Tuning an antibody against a lactose EIIA protein

The starting design is an antibody Fv that lies across the helices of its target, the lactose-specific EIIA component of an Enterococcus phosphotransferase system. Every binding verdict here comes from a prediction about the interface, and the structures too are computed rather than measured.

Target sequence: MMGFQIIGVAGDAFDYFFEGARLYLTDEKEAAEESIKAGQALLAQVHTLQTKLIQAEANEEEVPYSVIMSHAQDHLTIAISWGRYCELLLQGGNVHA

Starting design: VH: EVQLVESGGGLVQPGKSLKLSCEASGFYFSVYDMHWVRQAPGRGLESVAYIDRFGSEIKYADAVKGRFTVSRDNAKNLLFLQMNILKSEDTAMYYCARGLFVLEYWGQGTMVTVSS VL: DIQMTQSPSSLPASLGDRVTINCQASQDIDIFVNWYQQKPGKAPKLLIYYTDTLEDGVPSRFSGSGSGRDSSFTISSLESEDIGSYYCQQSYSEPYTFGPGTKLEIK

The two are predicted to dock like this:
């Protein structure tokens, strides 16, 4: 099911962003950047999956509402938000230069 | 640059054991999930094992379950594949690869030949 | 495990030809098909993921399509650098399994 795949990939993206923030705050900045890049790559994959889902709905294909799909969108929103938070952390580090 | 270098391959007899290593450089190894993929001579690619970045989630192909064990040492940037009870059908080039859902970076491979 | 098949197993073609490789899964895998190129003596290289999304740096002459059990990979105009073997891979369910490969040769 598409919803479970979105939950899995978005969850992994969130985990990478969370670990990236943790590494940044413990002054392991190079590892933090690498973890954030991994999260960003997974987020791009989730955006691809979401776009294909939206295209299926727009093309009159059956995309029934479900609790799993709603939950998947919540996971995606969380992952996106943490990705943007990580971008701010990296910008803050660059300000010190 | 990302580099993955496999070692430990060779000629072994059926029923024996062999341990493969993969040394990672050019990236922070502890950040990434890792895979072992093999390719029998003249044949296609076959996933063998998966291990997450923490070493806590591990998955095996059915053909190797109970015989192969994947592990990693994040402090030393090493990925391992312990191969026990080797069979002739395990003869293959063994690659380590980095990626989640897609395998973006691959090593050069190490050849394992299982022959009596 | 999900079984993947490919056709043809060997494909001789001329420069400039439109080339199509087909892949079939033993069950419905939705859009979760990826395509790899392997040149002789080299490790595989990812070209396309999720059926039709090109990896960064991959030329636009490469494309993919399909859903469910059937997917395909197309080179719109074959170039000499495209020689090698091509593998589909399902990423729907672990373990992620590969097709047996298609060897593309210039005739």
């Amino acid at each position: 099911m598409m919803g479970f795949q979105i939950i899995g990939v978005a969850g992994d993206a969130f985990d990478y962003f969370f670990e990236g923030a943790r590494l940044y705050l413990t002054d392991e900045k190079e590892a933090a950047e690498e973890s954030i890049k991994a999260g960003q790559a997974l987020l791009a994959q989730v955006h691809t999956l979401q776009t294909k889902l939206i295209q299926a709905e727009a093309n009159e294909e059956e995309v029934p509402y479900s609790v799993i799909m709603s939950h998947a969108q919540d996971h995606l929103t969380i992952a996106i938000s943490w990705g943007r938070y990580c971008e701010l952390l990296l910008q803050g580090g660059n300000v010190h230069a | 640059e990302v580099q993955l270098v496999e070692s430990g391959g060779g000629l072994v007899q059926p029923g024996k054991s062999l341990k493969l290593s993969c040394e990672a450089s050019g990236f922070y190894f502890s950040v990434y999930d890792m895979h072992w993929v093999r390719q029998a001579p003249g044949r296609g690619l076959e996933s063998v094992a998966y291990i997450d970045r923490f070493g806590s989630e591990i998955k095996y192909a059915d053909a190797v379950k109970g015989r192969f064990t994947v592990s990693r040492d994040n402090a030393k940037n090493l990925l391992f594949l312990q191969m026990n009870i080797l069979k002739s059908e395990d003869t293959a080039m063994y690659y380590c690869a980095r990626g989640l859902f897609v395998l973006e970076y691959w090593g050069q491979g190490t050849m394992v030949t299982v022959s009596s | 495990d999900i079984q993947m098949t490919q056709s043809p197993s060997s494909l001789p073609a001329s420069l400039g030809d439109r080339v199509t490789i087909n892949c079939q899964a033993s069950q419905d895998i939705d859009i979760f098909v990826n395509w790899y190129q392997q040149k002789p003596g080299k490790a595989p290289k990812l070209l396309i993921y999720y059926t039709d999304t090109l990896e960064d740096g991959v030329p636009s002459r490469f494309s993919g399509s399909g859903s469910g059990r059937d997917s395909s990979f197309t080179i719109s105009s074959l170039e000499s650098e495209d020689i090698g073997s091509y593998y589909c891979q399902q990423s729907y369910s672990e373990p992620y399994t590969f097709g047996p490969g298609t060897k593309l040769e210039i005739k």

The prefixes H: and L: mark the antibody's heavy and light chains, and residues without a prefix belong to the target. Numbering is sequential along each chain.

On the heavy side, H:Y28 and H:V31 cover the helix bearing A31, E34 and S35, H:R53 rests against Y16, and H:L100 meets L42. On the light side, L:F32 lies over M2, Q5 and L49, L:Y50 hydrogen-bonds to Q45, and L:D52 forms a salt bridge with K52. Each variant is built on the working design, the best so far, and compared with it.

The first variant combines H:Y32E, H:F101L and L:Y49I. These aromatics make only glancing contact: H:Y32 with Y16, E34 and A38, H:F101 with Q5, V9 and Q45, and framework residue L:Y49 with T48. Predicted affinity decreases sharply, and no reliable pose emerges. A glutamate near E34 could be repelled, though losing three rings may also matter.

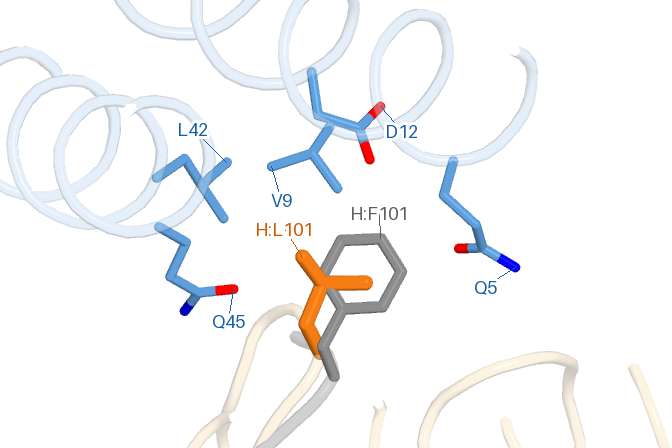
H:F101L overlaid on the starting pose near Q5, V9 and Q45, with the old side chain gray, the new one orange and target residues blue. Only one of the repeated predictions is pictured each time, with dashes for its possible hydrogen bonds; the text counts only contacts that most of the models share.

L:S91L and L:Y92T alter CDR-L3, where the serine grazes Q5 and the tyrosine hydrogen-bonds to the M1 backbone and, through its own backbone, to Q5. Predicted affinity holds level, so the starting design stays. The leucine still only grazes Q5 and the threonine makes no lasting contact, suggesting that those bonds contribute little.

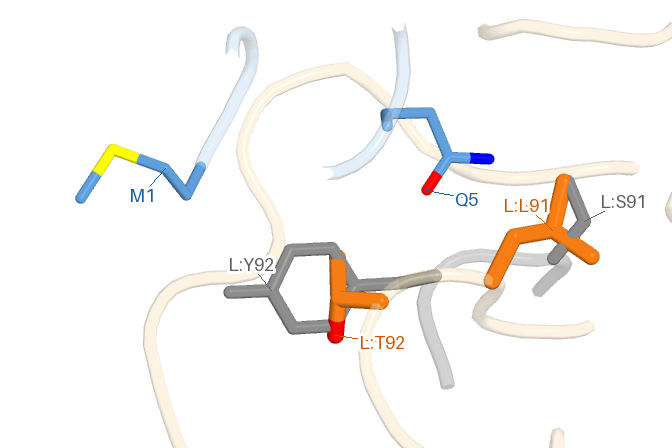
L:S91L and L:Y92T beside M1 and Q5.

Next come H:Y32R, L:I31Y and L:T53S. H:Y32 is the ring near E34, L:I31 packs against M2 and K52, and L:T53 brushes T48 and K52. The set is predicted to impair binding severely, leaving no dependable pose. Arginine might seem a natural partner for E34, but in this company a positive charge fares as poorly as the negative one did.

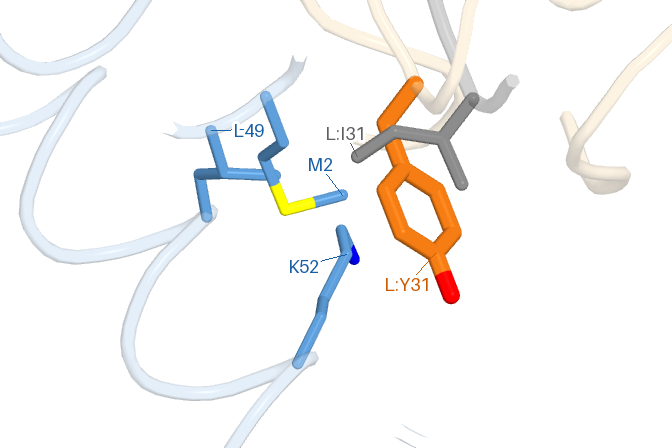
L:I31Y with M2, L49 and K52.

H:Y28L, H:Y32L, H:L100Q and H:F101L replace the ring on A31 and E34, the leucine on L42, and the two lightly engaged heavy-chain aromatics. This is expected to reduce affinity greatly. The pose is uncertain, but stripping so much ring surface from CDR-H1 and CDR-H3 may leave too little to cover the helices.

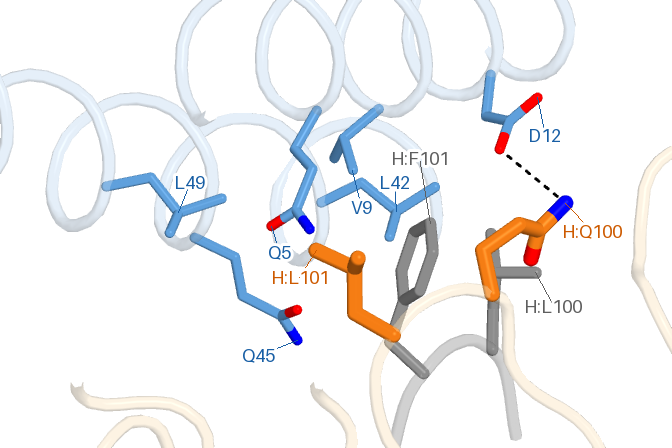
H:L100Q and H:F101L near V9, D12, L42 and Q45.

Another variant carries H:R53V, H:F101R, L:D52L and L:Y92E. The old residues supply, respectively, packing on Y16, light contact around V9, the K52 salt bridge, and bonds to M1 and Q5. Predicted affinity decreases steeply, with no trustworthy pose. The lost ion pair and a charge beside nonpolar V9 are both plausible causes.

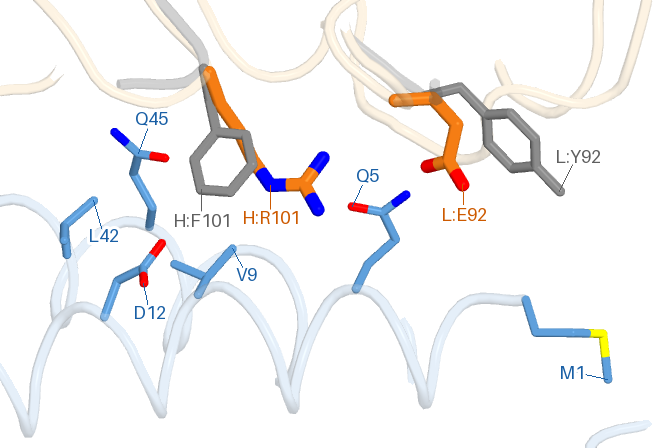
H:F101R and L:Y92E overlaid on the starting pose near M1, Q5, V9 and D12.

H:Y28H, H:S30K, H:F101Y and H:V102I arrive together. H:Y28 lies on A31 and E34, H:S30 has no regular partner, and H:F101 and H:V102 both skim Q45. The combination is predicted to improve binding and becomes the working design.

H:H28 now packs against E30, A31 and E34 and hydrogen-bonds to E34 through both side chain and backbone. H:K30 forms a salt bridge with E28. H:Y101 settles against V9 and L42 and bonds to D12 and the G8 backbone, while H:I102 remains marginal. Hydrogen-bond donors plausibly suit this acidic surface, although no single substitution can claim the gain.

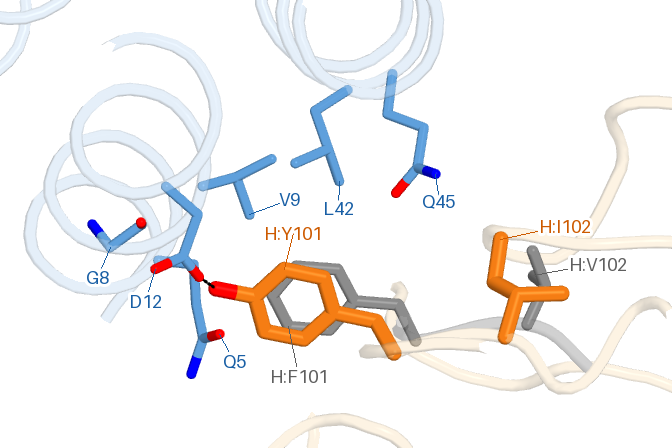
H:F101Y and H:V102I among G8, V9, D12, L42 and Q45.

H:V31L enlarges a residue touching Y16, A31, E34 and S35, and L:T53E replaces a threonine now resting on T48. Predicted affinity increases, and both are carried forward. The leucine packs against E34 and S35 with a backbone bond to Y16. The glutamate keeps the T48 contact and joins L:D52 in pairing with K52. That salt bridge is a likely contributor, apparently outweighing contacts lost elsewhere with E19 and M2.

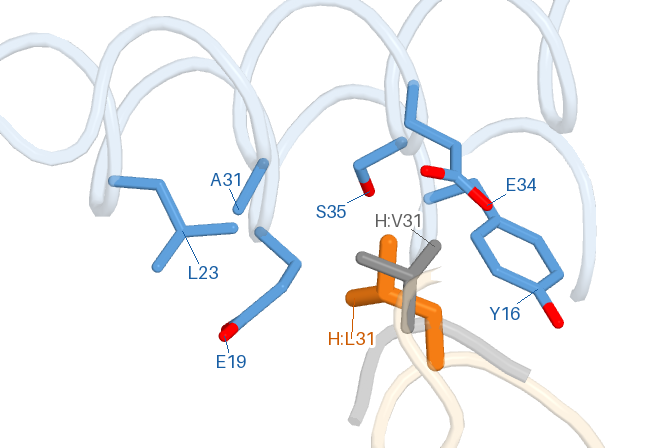
H:V31L near Y16, A31, E34 and S35.

H:H28R and H:R53L exchange the histidine bonded to E34 and the arginine lying on Y16. The pair is expected to reduce affinity drastically, and the model cannot place the antibody with confidence. Either loss could be responsible.

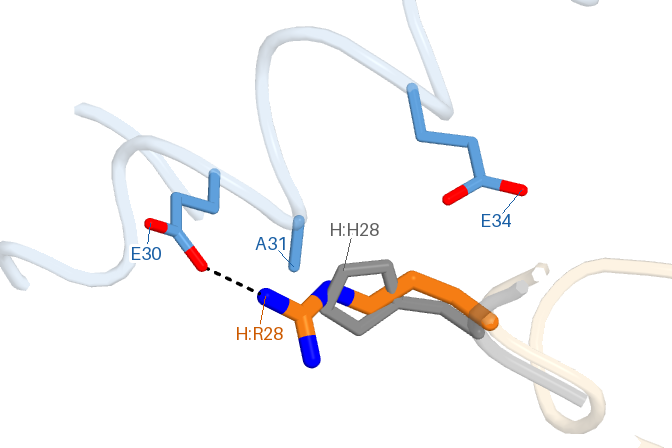
H:H28R beside E30, A31 and E34.

H:H28F changes the same histidine, while H:I102V shortens the side chain skimming Q45. Predicted affinity is essentially unchanged, and neither is adopted. Phenylalanine preserves the packing on E30, A31 and E34 and the backbone bond, and the valine has no steady contact. The histidine's side-chain bond therefore looks dispensable when another ring takes its place.

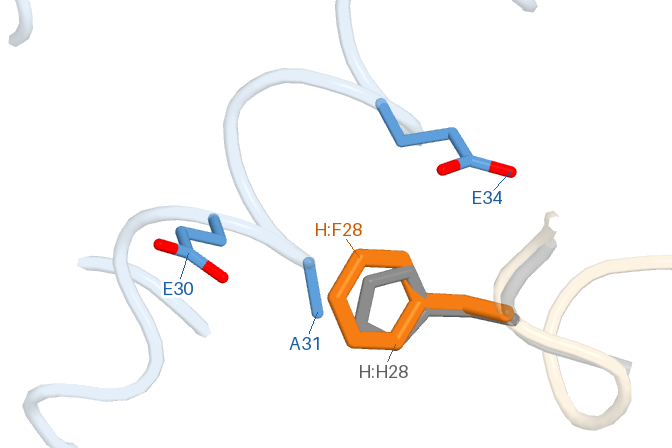
H:H28F beside E30, A31 and E34.

H:H28S is paired with H:R53L, again changing the residues on E34 and Y16. Here predicted affinity decreases heavily. Serine keeps both bonds to E34 but loses the packing, and the leucine lets go of Y16. All three variants lacking H:R53 have fared badly, which suggests that its long side chain matters, though it is never changed alone.

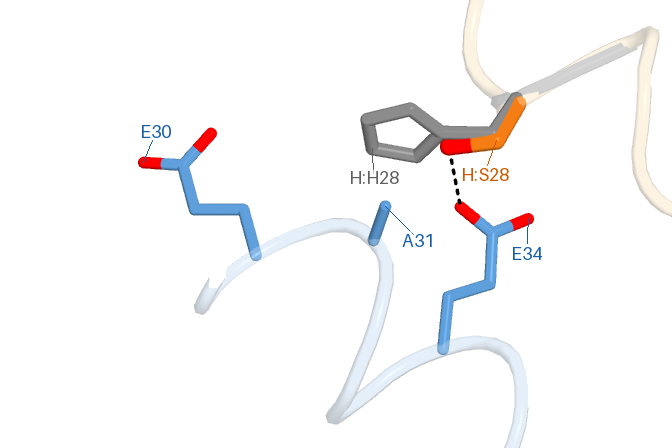
H:H28S beside E30, A31 and E34.

H:F27K, H:Y32K and H:Y101S replace a ring grazing E34, a tyrosine that now packs on and bonds to E34, and the tyrosine reaching D12. They are predicted to impair binding greatly, and no convincing pose remains. Lysines near an acidic patch apparently cannot make up for the missing rings.

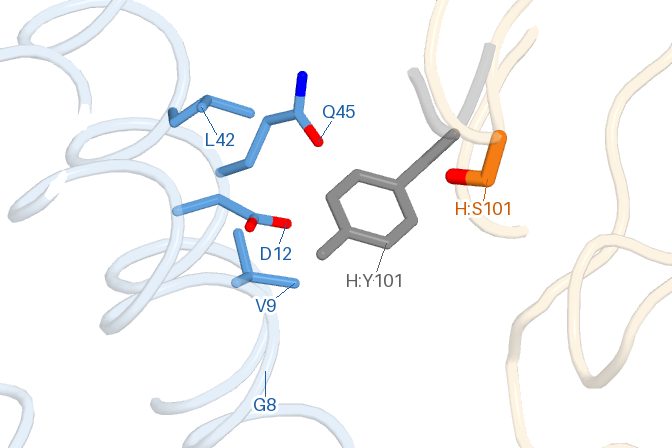
H:Y101S overlaid on the working design's pose near G8, V9, D12 and L42.

The next set is H:L31W, H:L100K, L:D30Y and L:Y92S. H:L31 sits against E34 and S35, H:L100 against D12 and L42, L:D30 just reaches M2, and L:Y92 meets M1 and Q5. A large decrease in affinity is predicted, without a credible pose. Tryptophan may be too bulky for the space by S35, but the other substitutions cannot be excluded.

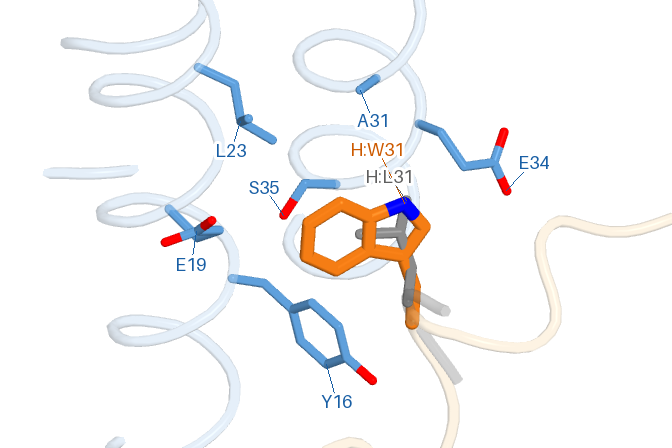
H:L31W near Y16, E34 and S35.

H:H28R, H:Y32V and L:Y92G take away two rings that grip E34 and one that covers M1. This variant is expected to reduce affinity markedly and yields no reliable pose. Every variant replacing H:Y32 has had this result, whether with an acidic, basic or aliphatic residue, so the tyrosine is probably important, although other substitutions always accompany its loss.

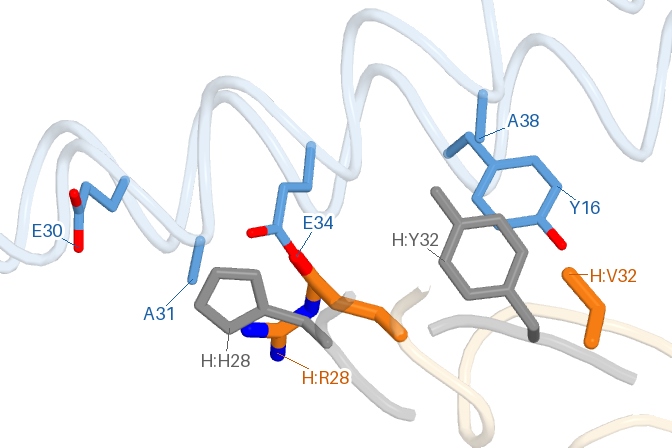
H:H28R and H:Y32V near Y16, A31 and E34.

H:Y101L, L:Y50F and L:Y92L alter the tyrosines bonded to D12, Q45 and Q5, respectively. Predicted affinity decreases. H:L101 makes only faint contacts, and L:F50 still packs but cannot bond to Q45. Since L:L92 retains its predecessor's contacts, the other two substitutions are the likelier causes.

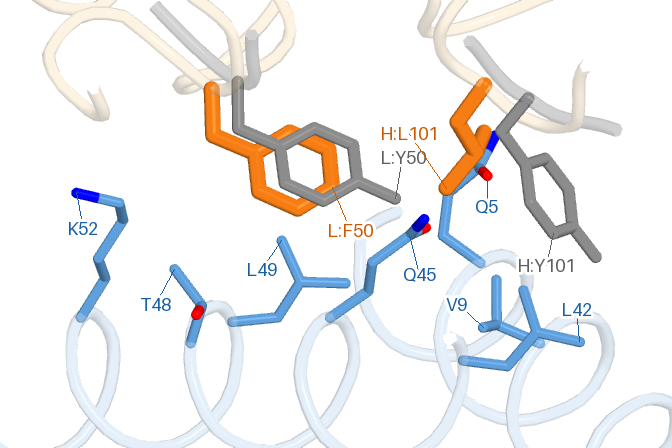
H:Y101L and L:Y50F near V9, L42, Q45 and L49.

L:Y92L returns with H:F54Y and L:E94L. Of the old residues, only L:Y92 steadily touches the target, at M1 and Q5. The trio is expected to enhance affinity and becomes the working design. L:L92 packs against M1 and Q5, L:D28 and L:D30 gain contact with M1, and L:I31 regains M2. The light chain may fit the target's N-terminus more snugly. H:Y54 and L:L94 make no lasting contact, so any part they play is unexplained.

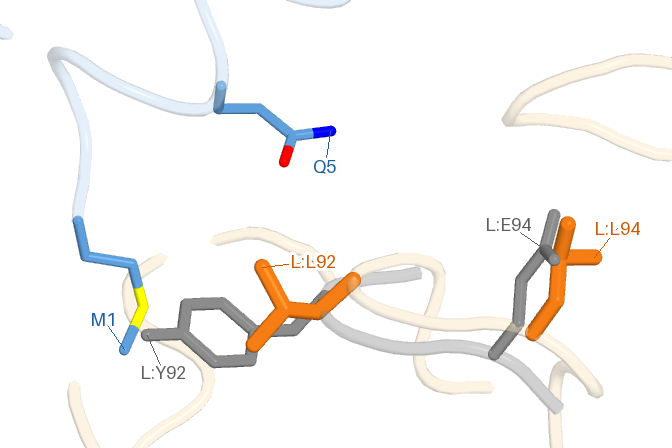
L:Y92L and L:E94L with M1 and Q5.

H:F27L, H:Y101W, H:I102V and L:F32L follow. H:F27 and H:I102 are peripheral, near E34 and Q45, whereas H:Y101 engages V9, D12 and L42, and L:F32 spans M2, Q5 and L49. These changes are predicted to impair binding substantially. Tryptophan still bonds to D12 but trades L42 for Q5 and G8, and L:L32 holds only Q5. The lost hydrophobic packing probably costs more than a new H:R53 salt bridge with D12 returns.

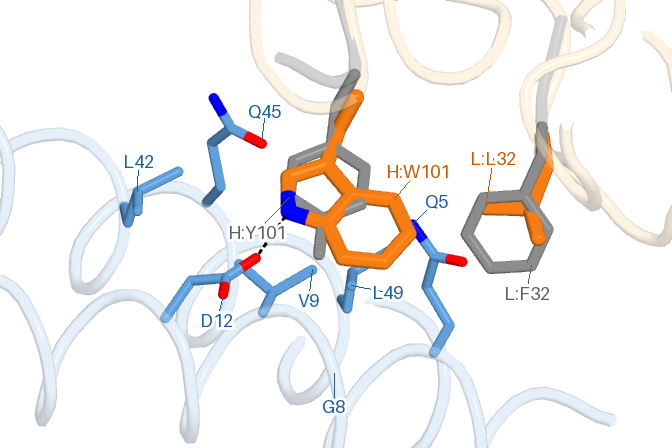
H:Y101W and L:F32L among Q5, V9, D12, L42 and L49.

H:D52N changes a residue with no steady partner, and L:I31V trims the one touching M2 and K52. Predicted affinity stays about the same, and the working design stands. The asparagine also remains unengaged. The valine loses M2, perhaps offset by a new bond from the L:Y50 backbone to K52.

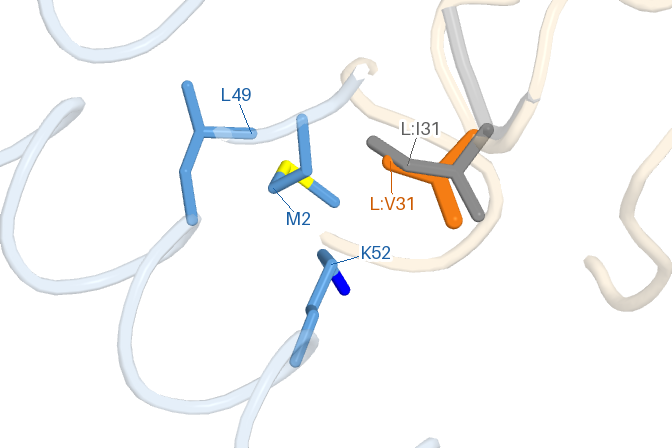
L:I31V with M2, L49 and K52.

H:L100D, L:S91N and L:P95L replace a leucine resting on D12 and two CDR-L3 residues without lasting contacts. No real change in affinity is expected, and they are not kept. The aspartate packs on and bonds to Y16, L:N91 grazes Q5, L:L95 stays unengaged, and H:Y101 regains its bond to G8. Finding Y16 may explain why an acid is tolerated near D12.

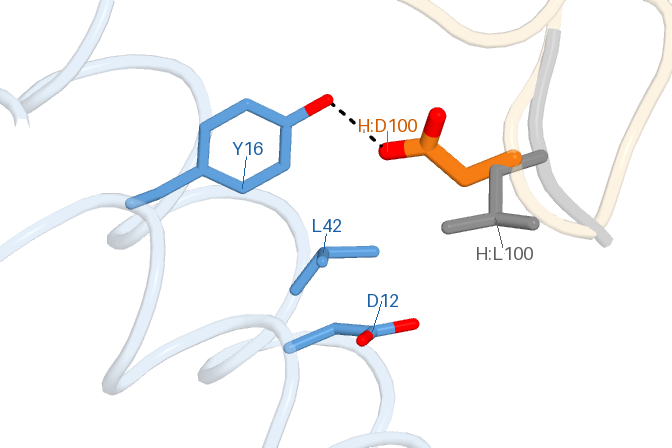
H:L100D near D12, Y16 and L42.

The best design overall thus carries H:Y28H, H:S30K, H:V31L, H:F54Y, H:F101Y, H:V102I, L:T53E, L:Y92L and L:E94L. Its predicted affinity is far above that of the start, though confidence in the modelled interface is only moderate.

Final design: VH: EVQLVESGGGLVQPGKSLKLSCEASGFHFKLYDMHWVRQAPGRGLESVAYIDRYGSEIKYADAVKGRFTVSRDNAKNLLFLQMNILKSEDTAMYYCARGLYILEYWGQGTMVTVSS VL: DIQMTQSPSSLPASLGDRVTINCQASQDIDIFVNWYQQKPGKAPKLLIYYTDELEDGVPSRFSGSGSGRDSSFTISSLESEDIGSYYCQQSLSLPYTFGPGTKLEIK

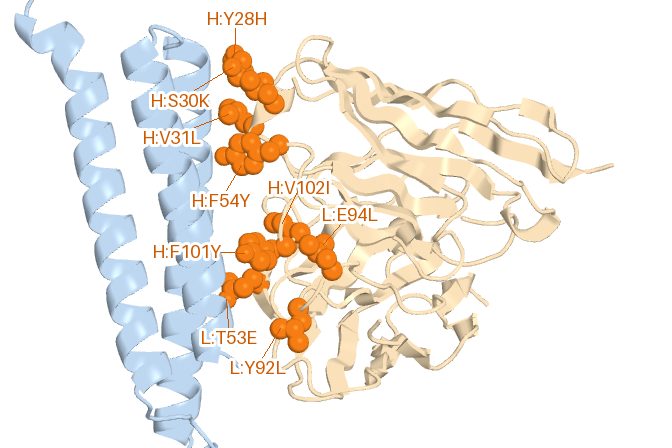
The whole final complex, with the target pale blue, the binder pale orange and side chains that differ from the start as orange spheres.

For this target, the predictions favor rings against the E34 helix, with histidine or phenylalanine at H:28 and tyrosine at H:32, alongside lysine at H:30 for E28 and leucine at H:31. They favor arginine at H:53 against Y16, and tyrosine at H:101, whose ring covers V9 and L42 while its hydroxyl reaches D12. In the light chain, they favor phenylalanine at L:32, tyrosine at L:50 for Q45, acids at L:52 and L:53 around K52, and leucine at L:92 against M1 and Q5.

Because substitutions always come in groups, each preference is an inference. L:91 and H:102 appear forgiving, and H:100 accepts aspartate as well as leucine. The predictions argue most consistently against replacing H:Y32, H:R53 or H:Y101, and against giving up ring packing for a charge that merely looks complementary.